Side-chain swaps in a nanobody against T-complex protein 1 subunit delta

The target was Trichonephila T-complex protein 1 subunit delta, possibly a single domain of it: MAASESNQFNFVDNHRHKRQKFMTDFQRLDYQASKRTTDSVTKFLVCTMQPYNLVDRKEFINMVKVLNPRYSLPGRKHFTATAVPKLYNEVRDKIRQELSLIKKIQFL

Starting nanobody (numbered sequentially along the chain): QVQLQESGGGLVQPGGSLRLSCAASGSLSSDYDVGWYRQPPGKQREWVATIEGSGEIFYADSVKGRFAISRDNAKNTVYLQMNDLKPEDTAVYYCNAYKFLEDSWGQGTQVTVSS

In silico complex, binder last:
């Protein structure tokens, strides 16, 4: 689909195809959609015990691009320095909160 | 599982203002990002604004400078102040609370901007 329409882009009346393809191909995800997508990748890496360098592998990057060309996959450093630590802290805080509730029940 | 209730929608003239409220039943921890989305007639739902648990705020380009999101922790409520309203702002507005792939949505409130 895209290859055929892209090849005709330059010499055909591109009125209809150009307008539709250009806007879709060049629009980036909004902030919230991008954040949700990155959170999904983060959860996948952690929950399936994947090495973080998976996000740097060409095959993985290409797969993500095919699934959503508007999404910009962050590099490994974002996951190791920011996304995974954030998820770890949220899980830790949730467990800490649950343990605190158990203490309160014991004193009732 | 946070439950959300929007209010403040209505009919307003172009150039007018409305303030939407999103009241949460249950505590909104600092882990939740609270945002506003809208669905114009016959179009897909689109993101409008987000206030993160940290307090950081983000806006879609189409509303930047006209809309302001804020949070009142004491009332467990998030607001969307909409100024200089235009006919293209007509939509059902939804509140969303988001935390690491967990979503809660409100029922929506209609905003109509009509001359």
């Amino acid at each position: 689909m895209a290859a055929s329409e892209s090849n005709q882009f330059n010499f055909v009346d591109n009125h209809r195809h150009k307008r539709q393809k250009f806007m879709t191909d060049f629009q980036r995800l909004d902030y919230q959609a991008s954040k949700r997508t990155t959170d999904s990748v983060t959860k996948f890496l952690v929950c399936t015990m994947q090495p973080y360098n998976l996000v740097d592998r060409k095959e993985f990057i290409n797969m993500v691009k095919v699934l959503n060309p508007r999404y910009s996959l962050p590099g490994r450093k974002h996951f190791t320095a920011t996304a995974v630590p954030k998820l770890y802290n949220e899980v830790r805080d949730k467990i800490r909160q649950e343990l605190s509730l158990i203490k309160k029940i014991q004193f009732l | 599982q946070v439950q959300l209730q929007e209010s403040g929608g209505g009919l307003v003239q172009p150039g007018g203002s409305l303030r939407l409220s999103c009241a949460a039943s249950g505590s909104l921890s600092s882990d939740y990002d609270v945002g506003w989305y809208r669905q114009p007639p016959g179009k897909q739902r689109e993101w409008v604004a987000t206030i993160e648990g940290s307090g950081e705020i983000f806006y879609a380009d189409s509303v930047k400078g006209r809309f302001a999101i804020s949070r009142d922790n004491a009332k467990n409520t998030v607001y969307l102040q909409m100024n200089d309203l235009k006919p293209e702002d007509t939509a059902v507005y939804y509140c969303n609370a988001y935390k690491f792939l967990e979503d809660s949505w409100g029922q929506g409130t209609q905003v109509t901007v009509s001359s």

All structures and binding effects here are computed predictions, not experimental findings.

1. Phe58Leu/Phe100Asp/Leu101Asn changed the binder's Phe58 in CDR2, which lay against target Tyr31, and its CDR3 pair Phe100 and Leu101, which covered target Asp39, Ser40, Thr42, Lys43 and Leu87. With these swaps, the binder was predicted to grip far worse than the starting design. No reliable pose emerged, possibly because CDR3 had lost hydrophobic bulk.

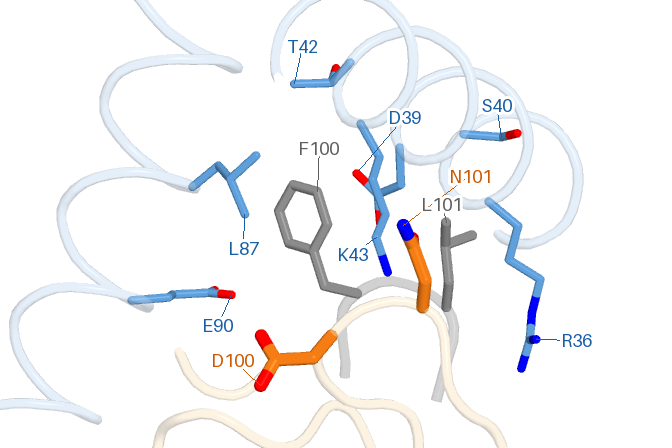
Phe100Asp/Leu101Asn laid onto the starting pose near target Asp39, Lys43 and Leu87, with old side chains gray, new ones orange and target residues blue. Each close-up shows one of several predicted models, with close polar atoms joined by dashes; the description keeps to bonds found in a majority of the models.

2. Phe100Ile replaced the ring resting on target Asp39, Thr42 and Leu87. The modelled interaction gained strength, making this variant the current lead. In a shifted pose, Ile100 met target Asp39, Lys43, Lys86 and Leu87, with backbone hydrogen bonds to Lys43 and Glu90, while binder Leu101 moved onto target Leu87. The smaller, branched hydrophobe probably seated the loop better against these helices.

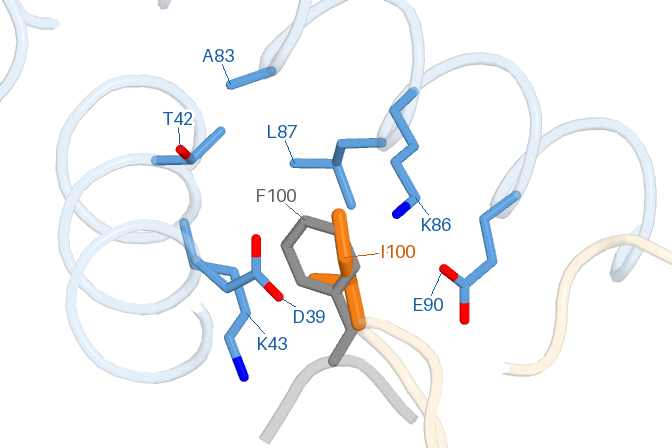
Phe100Ile among target Asp39, Lys43, Lys86, Leu87 and Glu90.

3. Thr50Asp/Glu52Tyr/Phe58Ala altered CDR2 residues around target Tyr31; Thr50 also hydrogen-bonded to target Gln32, and Glu52 formed a salt bridge with target Lys35. Predicted binding was impaired. The pose moved, Tyr52 lay against target Tyr31, Asp50 only grazed target Gln32, and Ala58 made no lasting contact. Any of the swaps could have been responsible.

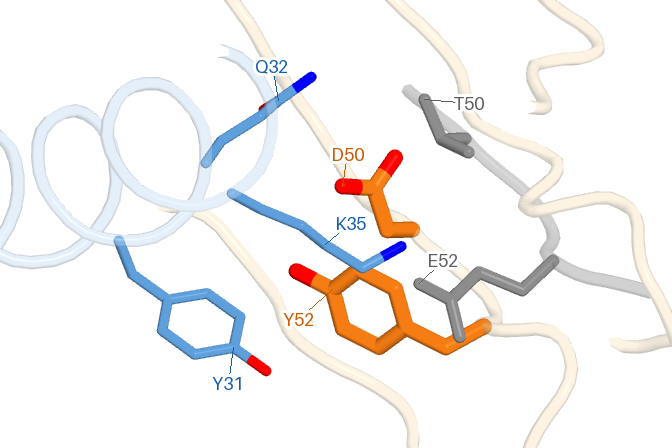
Thr50Asp/Glu52Tyr beside target Tyr31, Gln32 and Lys35.

4. Ile100Asn put an amide where isoleucine touched target Asp39, Lys43, Lys86 and Leu87. The computed grip was far worse, and the binder could not be placed reliably. Asparagine is similar in size, so its polarity was the likely problem.

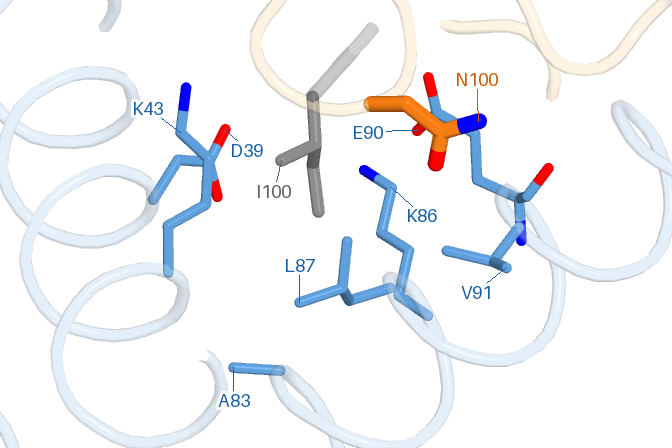
Ile100Asn laid onto the earlier pose, near target Lys43, Lys86 and Leu87.

5. Ile100Glu brought a negative charge to the same spot, beside target Lys43 and Lys86. The predicted interaction lost a great deal of strength against the current lead, with no dependable pose. Despite those lysines, the site seemed to prefer nonpolar packing, and target Asp39 and Glu90 may have repelled the acid.

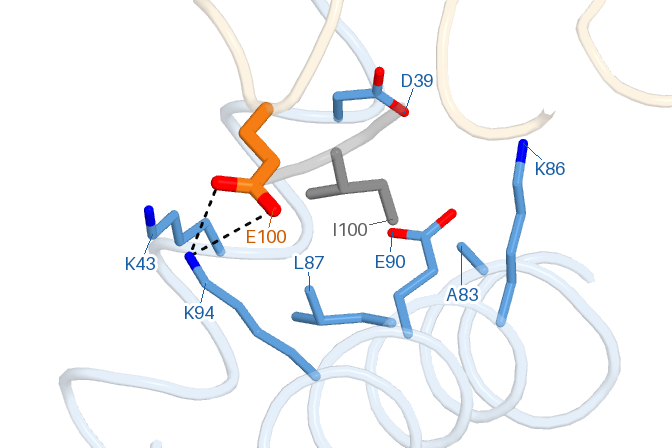
Ile100Glu among target Asp39, Lys43, Lys86 and Glu90.

6. Glu52Ile replaced the glutamate that hydrogen-bonded to target Tyr31 and paired with target Lys35. Predicted binding improved, and this became the current lead. Ile52 leaned on target Tyr31, and binder Asp33 gained a hydrogen bond to target Gln32. Nonpolar contact may have helped, as may relief of charge crowding between binder Asp33 and Glu52.

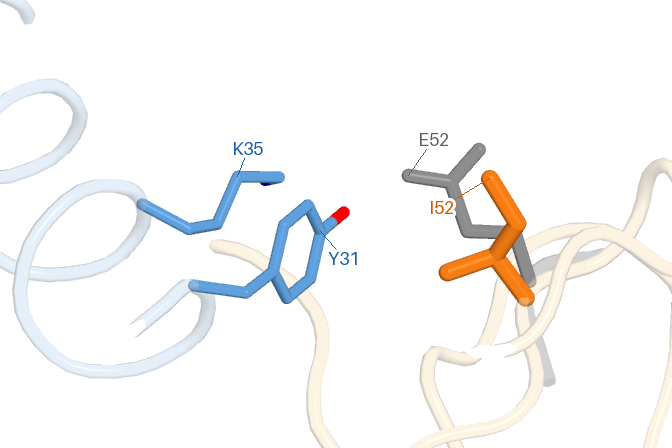
Glu52Ile beside target Tyr31 and Lys35.

7. Asp31Arg/Leu101Val/Asp103Asn changed a CDR1 acid near target Asp93, the leucine on target Leu87, Glu90 and Val91, and the salt-bridge partner of target Arg36. This binder was predicted to grip far worse. Arg31 paired with target Asp93, but the pose shifted, Val101 lost target Leu87 and its backbone bond to Glu90, and Asn103 hardly reached target Arg36. The new charge pair apparently could not offset those losses.

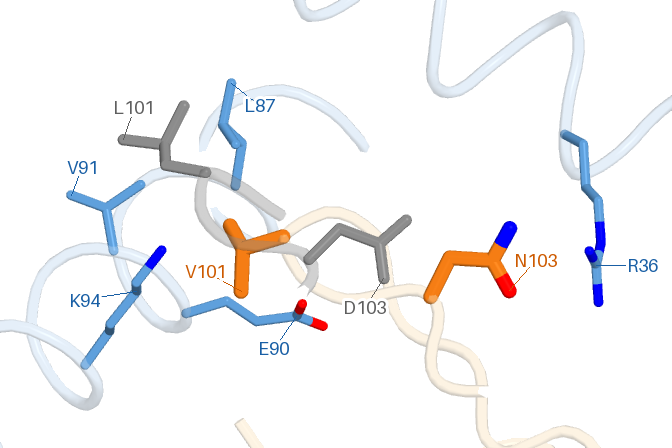
Leu101Val/Asp103Asn near target Arg36, Leu87, Glu90 and Val91.

8. Asp31Glu lengthened the acid near target Asp93. The modelled interaction kept roughly the strength of the current lead, and the swap was not retained. Binder Tyr98 picked up contact with target Lys35, but the like charges stayed close, probably leaving any repulsion unchanged.

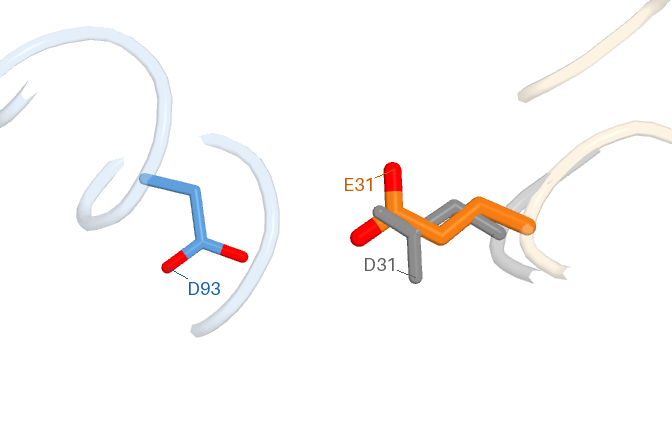
Asp31Glu beside target Asp93.

9. Phe58Asn exchanged the ring on target Tyr31 for a small amide. Predicted binding was impaired. Asn58 still touched that tyrosine, but presumably offered it less nonpolar surface.

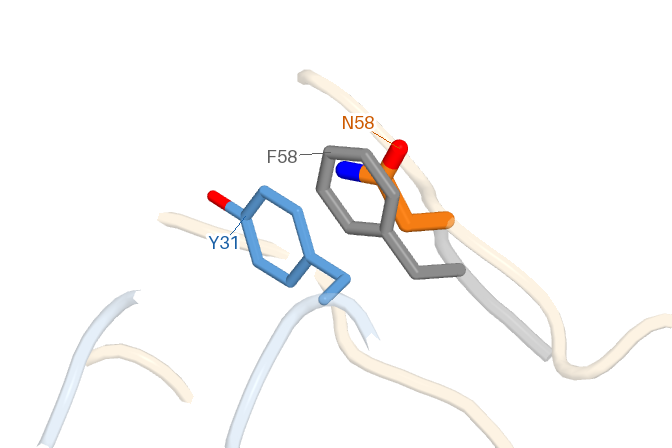
Phe58Asn beside target Tyr31.

10. Phe58Leu/Lys99Tyr/Ile100Asn changed the residues touching, respectively, target Tyr31, target Glu90 and the target patch around Lys43 and Leu87. The computed grip was far worse, with no trustworthy pose. Ile100Asn had been very damaging alone and may have sufficed here.

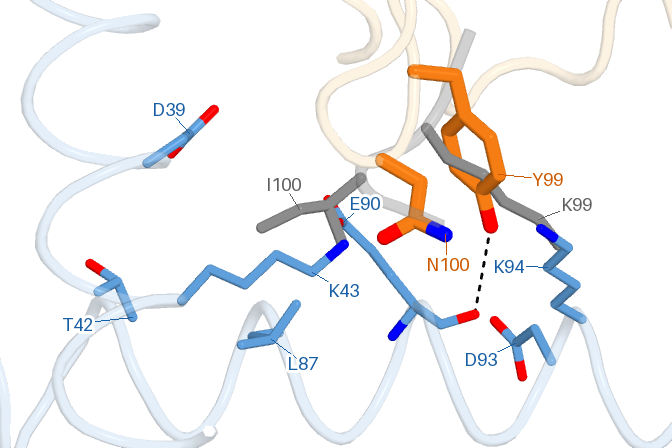
Lys99Tyr/Ile100Asn near target Lys43, Leu87, Glu90 and Asp93.

11. Asp33Ser changed the CDR1 acid that hydrogen-bonded to target Tyr31 and Gln32. The predicted interaction lost much of its strength against the current lead. The pose shifted, and Ser33 only brushed target Tyr31, Gln32 and Lys35. With isoleucine at 52, neither binder position now offered that lysine an acid, which may explain the drop.

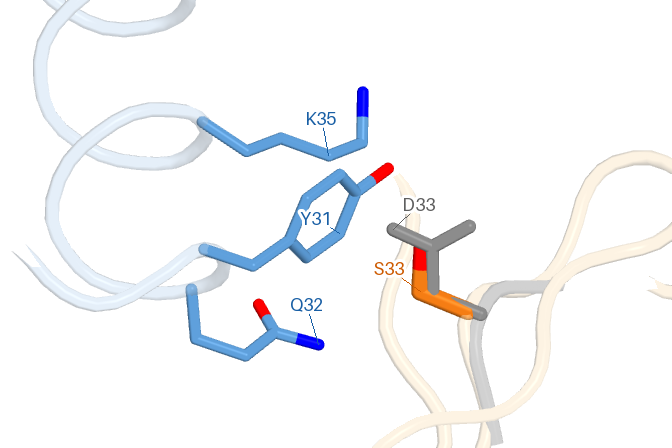
Asp33Ser beside target Tyr31, Gln32 and Lys35.

12. Thr50His/Tyr98Gly/Ile100Val altered the threonine on target Tyr31 and Gln32, the CDR3 tyrosine on target Arg36 and Asp39, and the isoleucine by target Lys43 and Leu87. Modelled binding was severely impaired, and no pose was convincing. Removing the tyrosine side chain was a plausible cause, though it was not isolated.

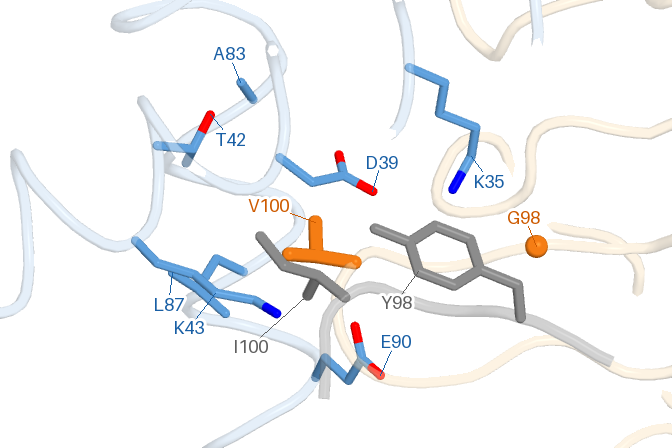
Tyr98Gly/Ile100Val near target Lys35, Asp39, Lys43 and Leu87.

13. Asp33Ser/Ile52Glu/Ile57Leu changed the acid bonded to target Tyr31 and Gln32, the isoleucine on target Tyr31, and a CDR2 residue without persistent target contact. This binder was predicted to grip better and became the current lead. Ser33 hydrogen-bonded to target Gln32, Glu52 regained its bonds to target Tyr31 and Lys35, and binder Tyr98 also reached that lysine. Leu57 stayed off the interface. The contrast with variant 11 suggested that one acid at either 33 or 52 worked better than both or neither, although a contribution from Leu57 could not be excluded.

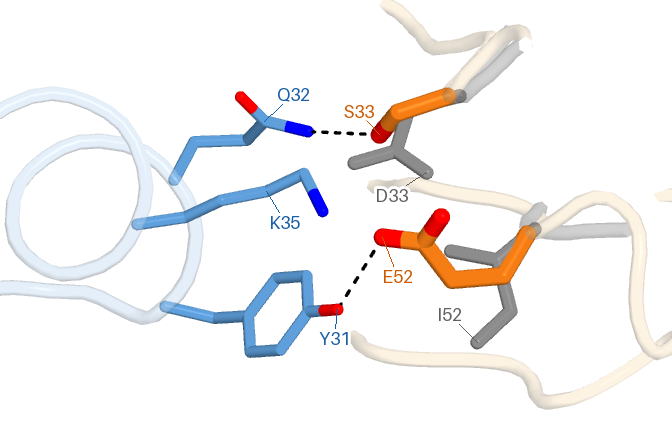
Asp33Ser/Ile52Glu beside target Tyr31, Gln32 and Lys35.

14. Phe58Leu, now alone, replaced the ring against target Tyr31. The computed interaction held about the strength of the current lead, which kept Phe58. Leu58 maintained the contact, suggesting that hydrophobic bulk mattered more here than aromaticity.

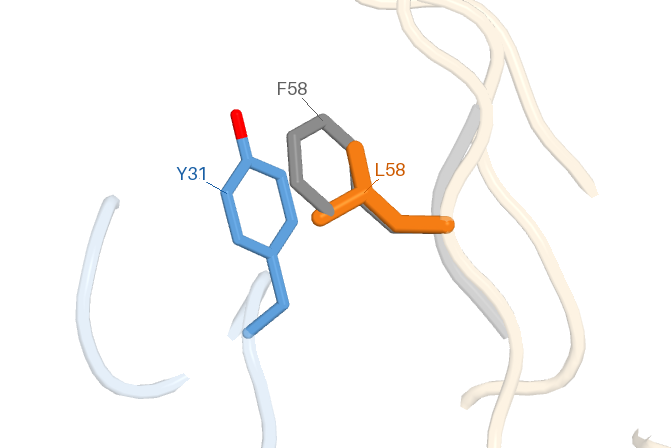
Phe58Leu beside target Tyr31.

15. Tyr98Phe removed the hydroxyl from a residue that lay across target Lys35, Arg36 and Asp39 and hydrogen-bonded to that aspartate. Predicted binding was greatly impaired. Phe98 kept the packing but not the hydrogen bond, pointing to the hydroxyl as an important anchor.

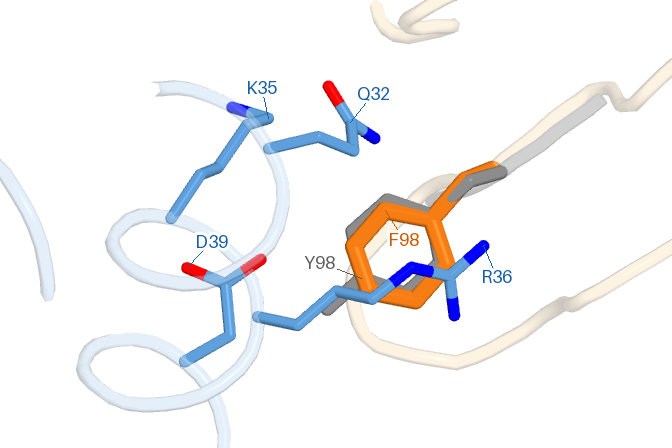
Tyr98Phe among target Lys35, Arg36 and Asp39.

16. Leu101His changed the leucine that sat on target Leu87, Glu90 and Val91 and bonded to that glutamate through its backbone. The modelled grip was worse. His101 still touched target Leu87 and Val91 but lost Glu90, perhaps because the flat, more polar ring fitted less snugly.

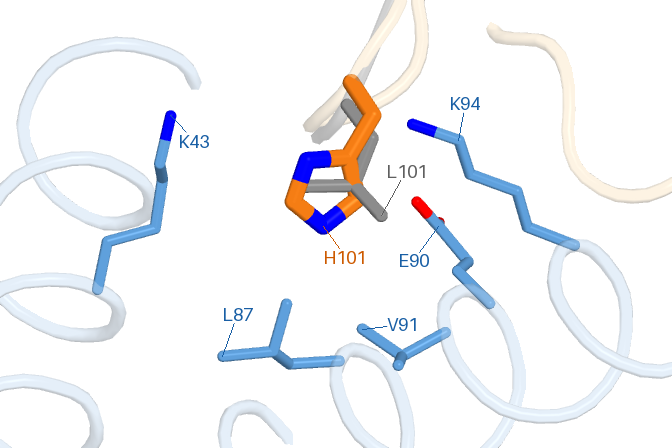
Leu101His near target Leu87, Glu90 and Val91.

17. Leu101Asn put an amide on the same target patch of Leu87, Glu90 and Val91. The predicted interaction lost strength against the current lead. Asn101 merely skimmed target Lys43, Leu87 and Val91 and lacked the backbone bond, consistent with this patch preferring a hydrophobic partner.

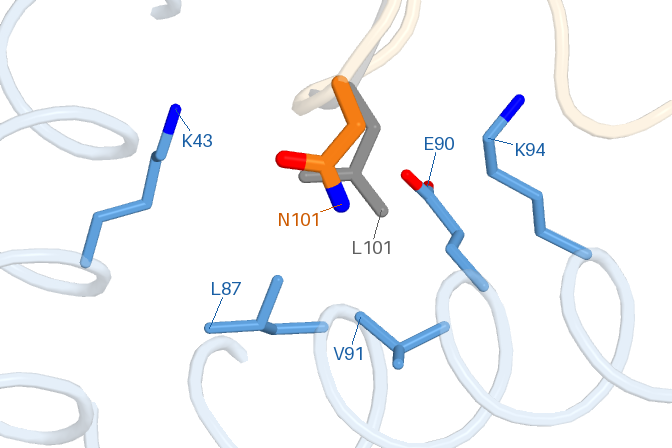
Leu101Asn near target Lys43, Leu87 and Val91.

The best design was variant 13, predicted to bind far better than the start, with a confidently modelled interface. It carried Asp33Ser/Ile57Leu/Phe100Ile, position 52 having returned to glutamate.

Final sequence: QVQLQESGGGLVQPGGSLRLSCAASGSLSSDYSVGWYRQPPGKQREWVATIEGSGELFYADSVKGRFAISRDNAKNTVYLQMNDLKPEDTAVYYCNAYKILEDSWGQGTQVTVSS

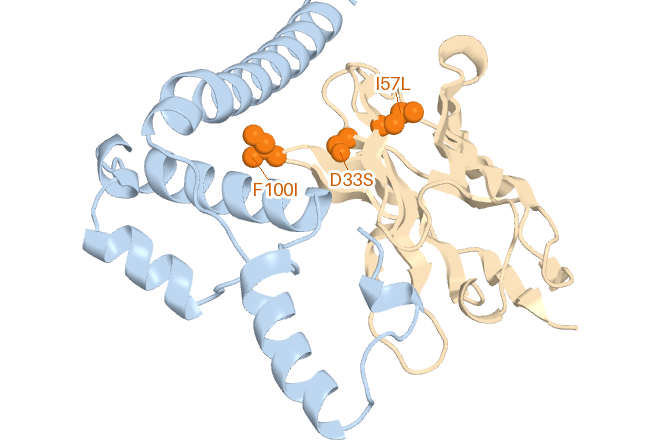
The final complex, with the target pale blue, the binder pale orange and the Asp33Ser/Ile57Leu/Phe100Ile side chains as orange spheres.

In CDR3, the predictions favored aliphatic Ile100 and Leu101 around target Leu87, with backbone hydrogen bonds to target Glu90, and Tyr98 with its hydroxyl on target Asp39. Binder Asp103 paired with target Arg36, though it was never changed alone. Around target Tyr31, Gln32 and Lys35, they favored phenylalanine or leucine at binder position 58 and apparently a single acid at 33 or 52, with Ser33 and Glu52 in the best combination. They argued against polar replacements at 58, 100 or 101, losing the Tyr98 hydroxyl, and leaving target Lys35 without an acidic neighbor.